# Minibinder designs against a Methylobacter phospholipase D-like domain-containing protein

Target sequence: MPPLSAFQVAEANIRLLSGDDWAPWFVQQVDQALTSIHLSIYMISDHWRSPEVGKLNLVDSLVKAGLRGLTCRCIIDQPHNLNRRIPFNTKAARKLQAAGWKIRIMPTGKTLHEKILLLDKQLVVIGSHNISKASAISNFDTSLAVDSAALAERIYRQFWQRWRVAVPFVADVWLR

Starting binder: SDDDDSDDLEALKKLVKEMLSESGEGDDDERRKQYRAAYNMIKDKLKDGSLEEILEIMKDVMEIMNEEDREMLEELEEQ

A model of the two together, with the target as the first chain:
Amino acid sequence: MPPLSAFQVAEANIRLLSGDDWAPWFVQQVDQALTSIHLSIYMISDHWRSPEVGKLNLVDSLVKAGLRGLTCRCIIDQPHNLNRRIPFNTKAARKLQAAGWKIRIMPTGKTLHEKILLLDKQLVVIGSHNISKASAISNFDTSLAVDSAALAERIYRQFWQRWRVAVPFVADVWLR
Amino acid sequence: SDDDDSDDLEALKKLVKEMLSESGEGDDDERRKQYRAAYNMIKDKLKDGSLEEILEIMKDVMEIMNEEDREMLEELEEQ
Repeated sequence: MPPLSAFQVAEANIRLLSGDDWAPWFVQQVDQALTSIHLSIYMISDHWRSPEVGKLNLVDSLVKAGLRGLTCRCIIDQPHNLNRRIPFNTKAARKLQAAGWKIRIMPTGKTLHEKILLLDKQLVVIGSHNISKASAISNFDTSLAVDSAALAERIYRQFWQRWRVAVPFVADVWLR
Repeated sequence: SDDDDSDDLEALKKLVKEMLSESGEGDDDERRKQYRAAYNMIKDKLKDGSLEEILEIMKDVMEIMNEEDREMLEELEEQ
């Protein structure tokens, strides 16, 4: 029997994302999501704007998805003590939570280094892109968008395993 | 002082016991570890917070955890 990889390589369902195409594509896919967004992310930042990219705000698209009433869950890494002037993650988390997102933070001692987006429990976006200006404009980042129910189910179970050990974000505690 | 920390721990243990008895399901040891991790993060962030403030937040956090985990478990069971 031939390996299922030949059958499952329905290659028309994989998109390679690198360079300037990732950020516009991300915004488009998030804006088109219909039921749910699950995001497991090392870094998410809302403090950058530029004339060329300022109209294309990644966090604003995620906020709009929450306001549309989608099931939206996000796990972020805990802020490290490396730079007290830039508290990444928590400002974006507050905006998302205000828009109806459920947000959790990985406990101390476990680094969440993932960069995984699951849309509508069907489209898996995985690679090196954080939700950041660097990934949108300047880094050499690469990700794949894989349209696969089997992979999506596997990623959803993995998200649950991270979720169940992560702690709810409470803005009043984390932004003091 | 050390006495205040001991009282905090005993109050937390009582609250955790109540929350676990209400759930009635799952691995109680895993949930206890999760609750303790949450408590440690909250206490660290609140530094000089009163026992009453910390436990109030912790109770809210545990209720959120239980509700959100139930929601996602229901979705997983629908598969």

All structures and binding outcomes described here were predicted computationally, not measured.

Design 1. The starting binder was mutated from L to Y at position 46, I to L at 64 and E to K at 75. Predicted affinity decreased sharply, and no reliable pose emerged. In helix 3, the binder's E75 had formed salt bridges with target R73 and K121. Lysine would face two like charges there, a plausible but untested cause.

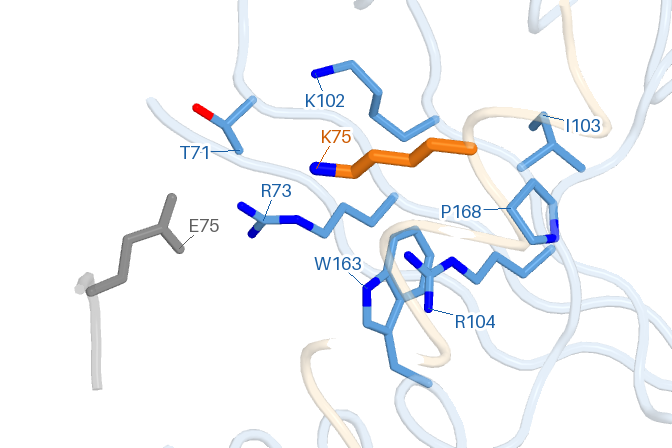
E to K at binder position 75, overlaid on the earlier pose near target T71, R73 and K102, with the old side chain gray, the new one orange and target residues blue. Each close-up shows one of several predicted models, with close polar atoms joined by dashes; the text counts only contacts that most of the models share.

Design 2. Q to D at position 34, I to T at 64, M to F at 72 and L to M at 73 were predicted to diminish binding greatly. The binder could not be placed with confidence. Its Q34, in helix 2, had hydrogen-bonded to the backbone of target R164 and A166. Aspartate is shorter and cannot donate such bonds, which may have contributed.

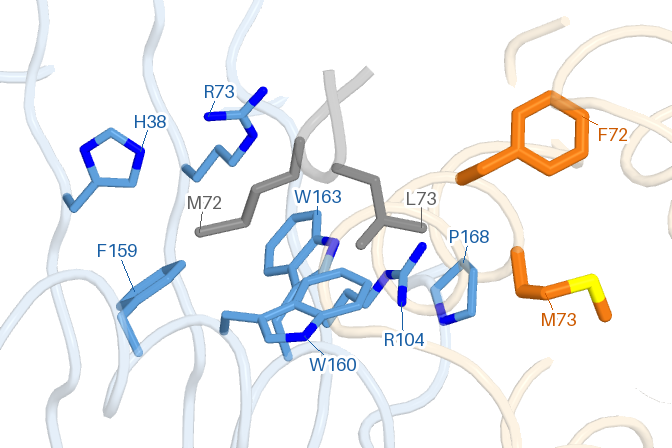
M to F at binder position 72 and L to M at 73, overlaid on the earlier pose near target F159, W160 and W163.

Design 3. I to T at position 64, D to N at 69, M to F at 72 and L to K at 73 were together predicted to be harmless, and the start remained the running best. Binder F72 kept methionine's contacts and added target H38, while N69 replaced a salt bridge to target R104 with a hydrogen bond. Since T64 and F72 were tolerated here, design 2's loss more likely involved its other mutations.

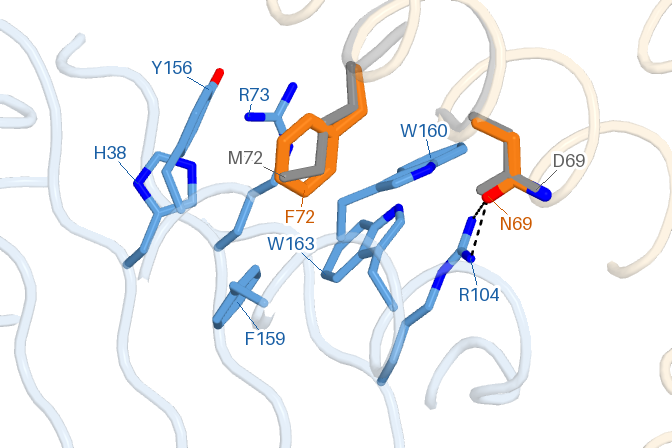
M to F at binder position 72 and D to N at 69, with target H38, R104, W160 and W163.

Design 4. E to F at position 30, A to G at 38 and E to P at 71 gave a predicted loss. Binder F30 rested against target R164, but G38 nearly lost touch with target V167, and P71 gave up the salt bridge to target K102. Glycine and proline may also have destabilized their helices.

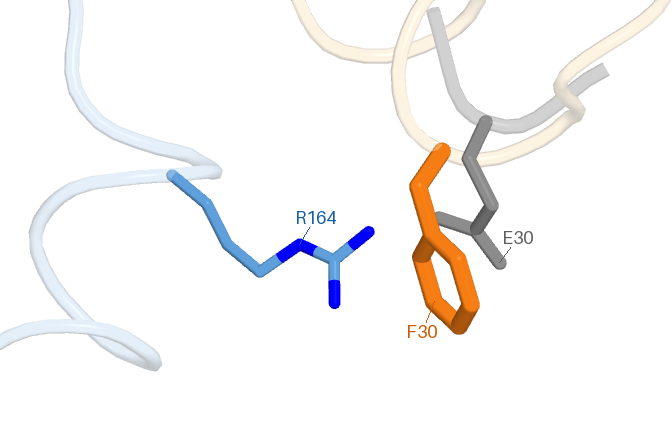
E to F at binder position 30, beside target R164.

Design 5. With M to V at position 65, D to P at 69, E to P at 71 and M to L at 72, the binder was predicted to bind far more weakly. No dependable pose was found. Binder D69 and E71 had paired with target R104 and K102, and two prolines would remove those charges and probably distort helix 3.

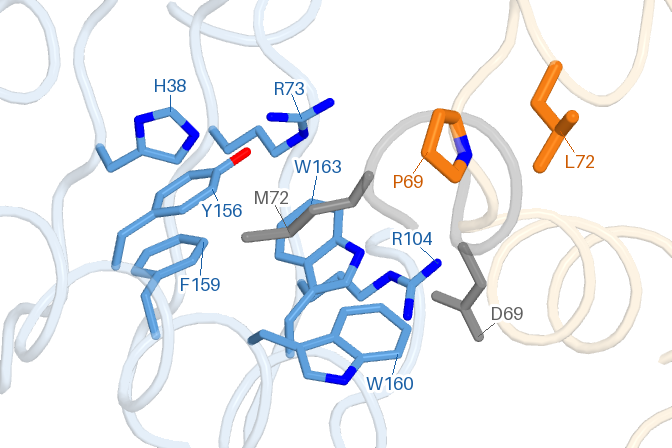
M to L at binder position 72 and D to P at 69, overlaid on the earlier pose near target R104, W160 and W163.

Design 6. I to T at position 64, N to I at 66 and M to F at 72 were predicted to boost binding, and all three were carried forward in the new running best. Binder T64 still touched target P168, and I66 made no lasting contact. Like methionine, binder F72 lay against target R73, Y156, F159, W160 and W163. A rigid ring may suit this aromatic pocket, though no design tested it alone.

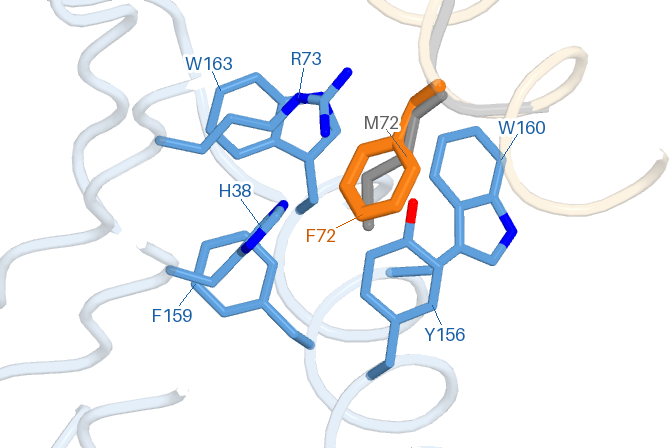
M to F at binder position 72, among target R73, Y156, F159, W160 and W163.

Design 7. E to D at position 53, E to S at 68 and L to F at 76 brought a large predicted loss against design 6. The pose became uncertain. Binder E53 and E68 had formed salt bridges with target R176 and R104, which shortening one and neutralizing the other could disrupt. Binder F76 may also have crowded target Y156 and W160.

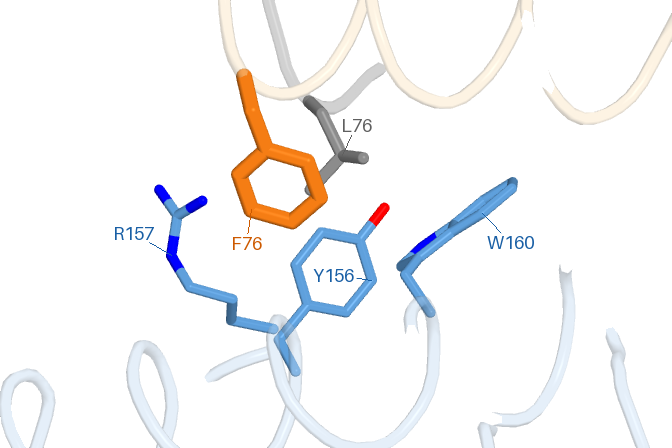
L to F at binder position 76, with target Y156, R157 and W160.

Design 8. D to A at position 8, Q to N at 34, M to S at 58 and D to N at 69 increased predicted affinity. This became the running best, with all four retained. Binder N69 traded its salt bridge with target R104 for a hydrogen bond, kept its bond to W163 and gained one to the backbone of R164. Unlike aspartate, asparagine can both donate and accept hydrogen bonds, which may help here, although design 3 carried it without a net gain. Binder E30 also gained a salt bridge with target R164. The binder's N34 lost glutamine's backbone bonds but stayed against target V165, and positions 8 and 58 made no steady contact.

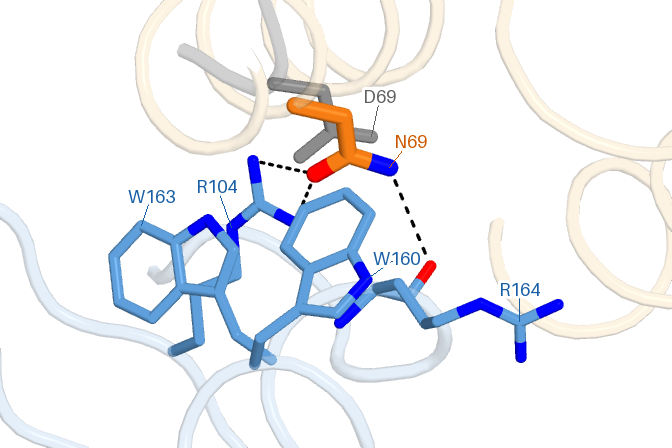
D to N at binder position 69, with target R104, W160, W163 and R164.

Design 9. K to R at position 45, N to L at 69, L to Q at 73 and E to Q at 75 were predicted to be very harmful relative to design 8. No trustworthy pose remained. Leucine could not make the hydrogen bonds of binder N69, and Q75 could not form a salt bridge with target R73. Binder K45 and L73 had leaned on target W174 and W160, so several changes could have mattered.

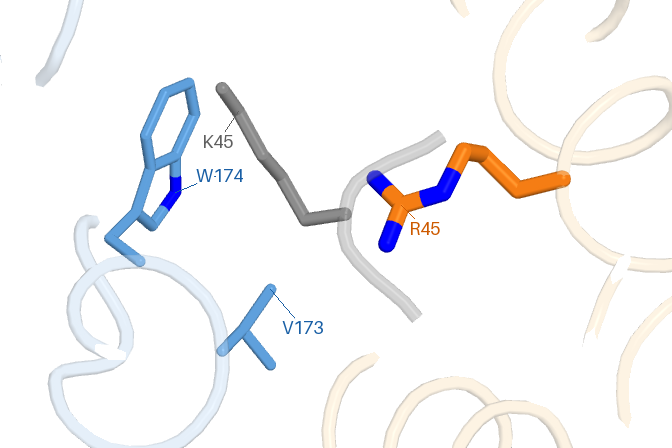
K to R at binder position 45, overlaid on the earlier pose beside target V173 and W174.

Design 10. M to T at position 19, E to A at 52 and Q to N at 79 lowered predicted affinity steeply. The pose was unresolved. Of the three binder residues, only the terminal Q79 had steadily touched the target, at Y156, so the contacts did little to explain the result.

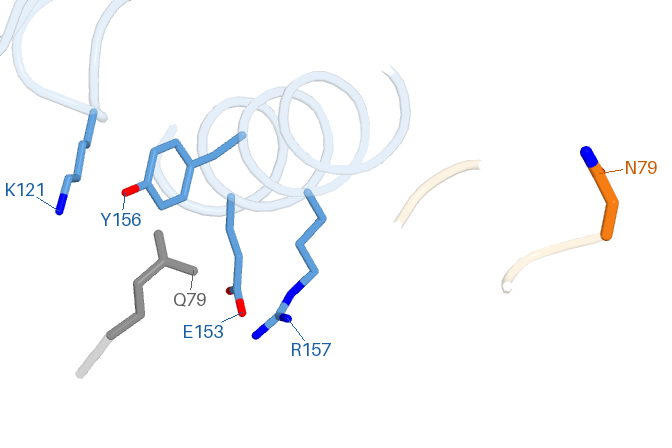
Q to N at binder position 79, overlaid on the earlier pose near target E153, Y156 and R157.

Design 11. E to K at position 25, V to I at 61, F to M at 72 and L to I at 73 were predicted to diminish binding severely, leaving no convincing pose. Binder E25 and L73 had both touched target W160, and V61 had touched target P168. Methionine at 72 had supported a pose in the starting binder, so its return probably was not the whole cause.

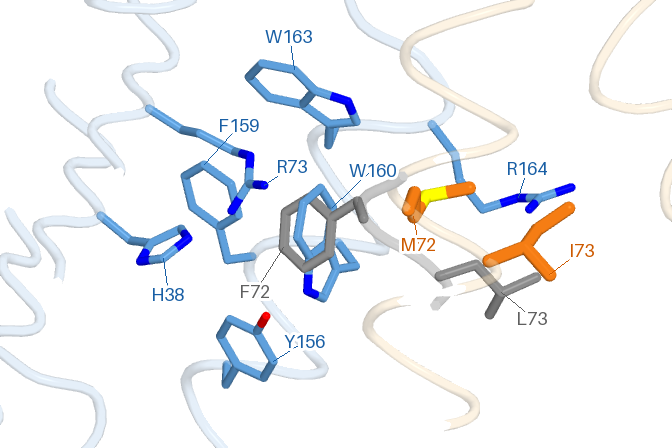
F to M at binder position 72 and L to I at 73, with target Y156, F159, W160 and W163.

Design 12. E to Y at position 25, I to M at 42 and E to Q at 75 produced a large predicted loss. Binder Y25, in a loop, lost contact with target W160, while M42 only grazed target V173, as isoleucine had. Binder Q75 reduced the salt bridge with target R73 to a hydrogen bond and lost the bond to Y156, suggesting that the charge mattered.

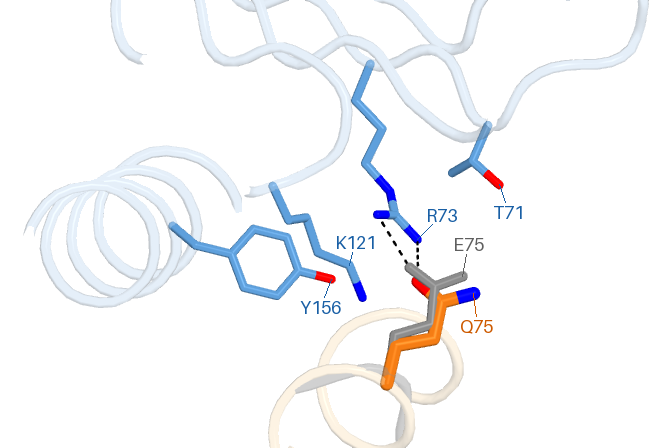
E to Q at binder position 75, with target R73, K121 and Y156.

Design 13. After E to Q at position 25, E to K at 30 and E to D at 75, the binder was predicted to bind more weakly. Its Q25 left target W160, and K30 lost the salt bridge to target R164, which a positive charge would repel. Binder D75 still paired with target R73 but no longer bonded to Y156. Retaining that charge may explain why the loss was milder than in design 12.

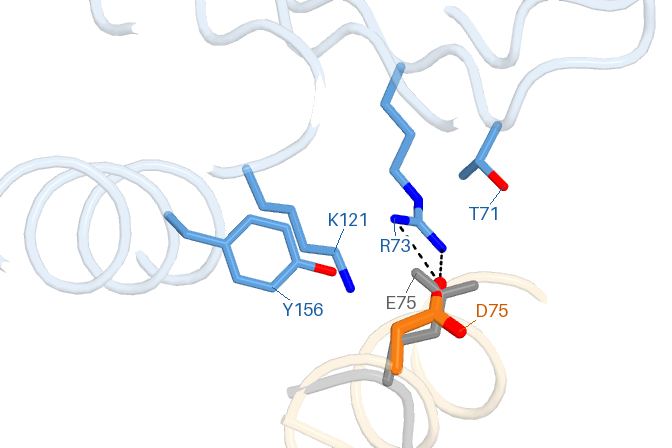
E to D at binder position 75, with target R73, K121 and Y156.

Design 14. Mutating M to A at position 41, E to L at 75 and Q to L at 79 caused a steep predicted loss, and no pose was well supported. In helix 2, binder M41 had nestled against target I105, P107, V167 and W174. Alanine would leave that hydrophobic patch largely uncovered, while binder L75 would deprive target R73 of its charged partner.

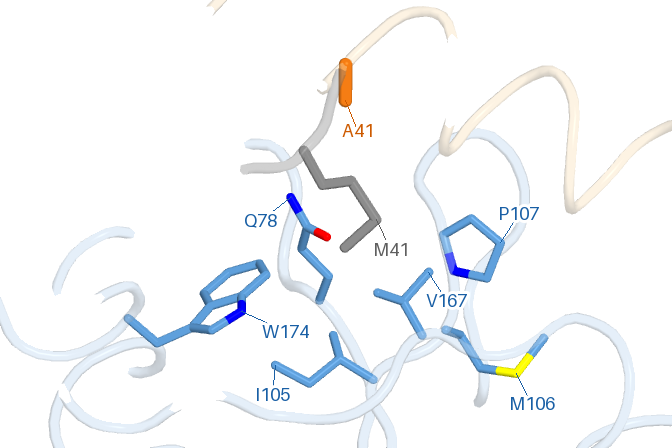
M to A at binder position 41, overlaid on the earlier pose among target I105, P107, V167 and W174.

Design 15. L to F at position 46, E to Q at 53 and N to T at 69 were predicted to be strongly harmful. Binder F46 only brushed target D172 and V173, where leucine had sat against V173 and R176, and Q53 lost a faint contact with target R176. Binder T69 kept the hydrogen bond to target R104 but lost those to W163 and the R164 backbone, perhaps through its shorter reach.

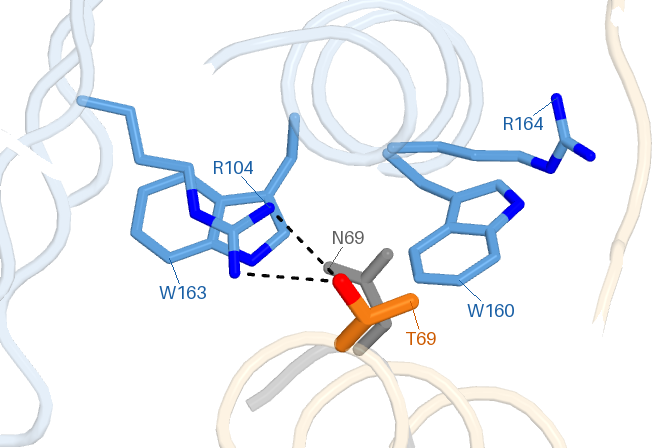
N to T at binder position 69, with target R104, W160, W163 and R164.

The overall best was design 8, which included design 6's mutations. It was predicted to bind far more tightly than the start, with a confidently modelled interface.

Final binder: SDDDDSDALEALKKLVKEMLSESGEGDDDERRKNYRAAYNMIKDKLKDGSLEEILEISKDVMETMIEENREFLEELEEQ

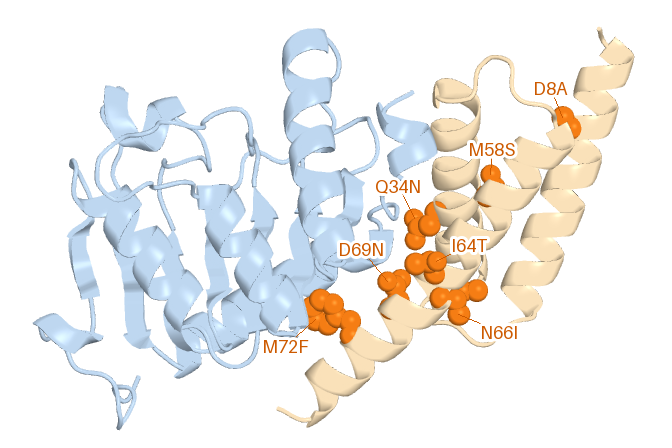
The whole final complex, with the target pale blue, the binder pale orange and side chains that differ from the start shown as orange spheres.

Every design combined mutations, so preferences at single positions remain inferences. The predictions favor two hydrophobic anchors on the binder: phenylalanine at 72 in the pocket of target Y156, F159, W160 and W163, flanked by leucines at 73 and 76, and methionine at 41 against target I105, P107, V167 and W174. Binder A38, K45, L46, I57, V61, T64 and M65 extend the packing across target V167, P168, V173 and W174.

Around these anchors, the predictions favor asparagine at binder position 69, bonding to target R104, W163 and R164, and glutamates at 30, 68 and 75, facing target R164, R104 and R73. Every design that replaced binder E25 or E75 gave a predicted loss. The predictions also argue against removing or reversing the interface's negative charges at 30, 68 and 75, shrinking M41, placing leucine or threonine at 69, and putting proline in helix 3.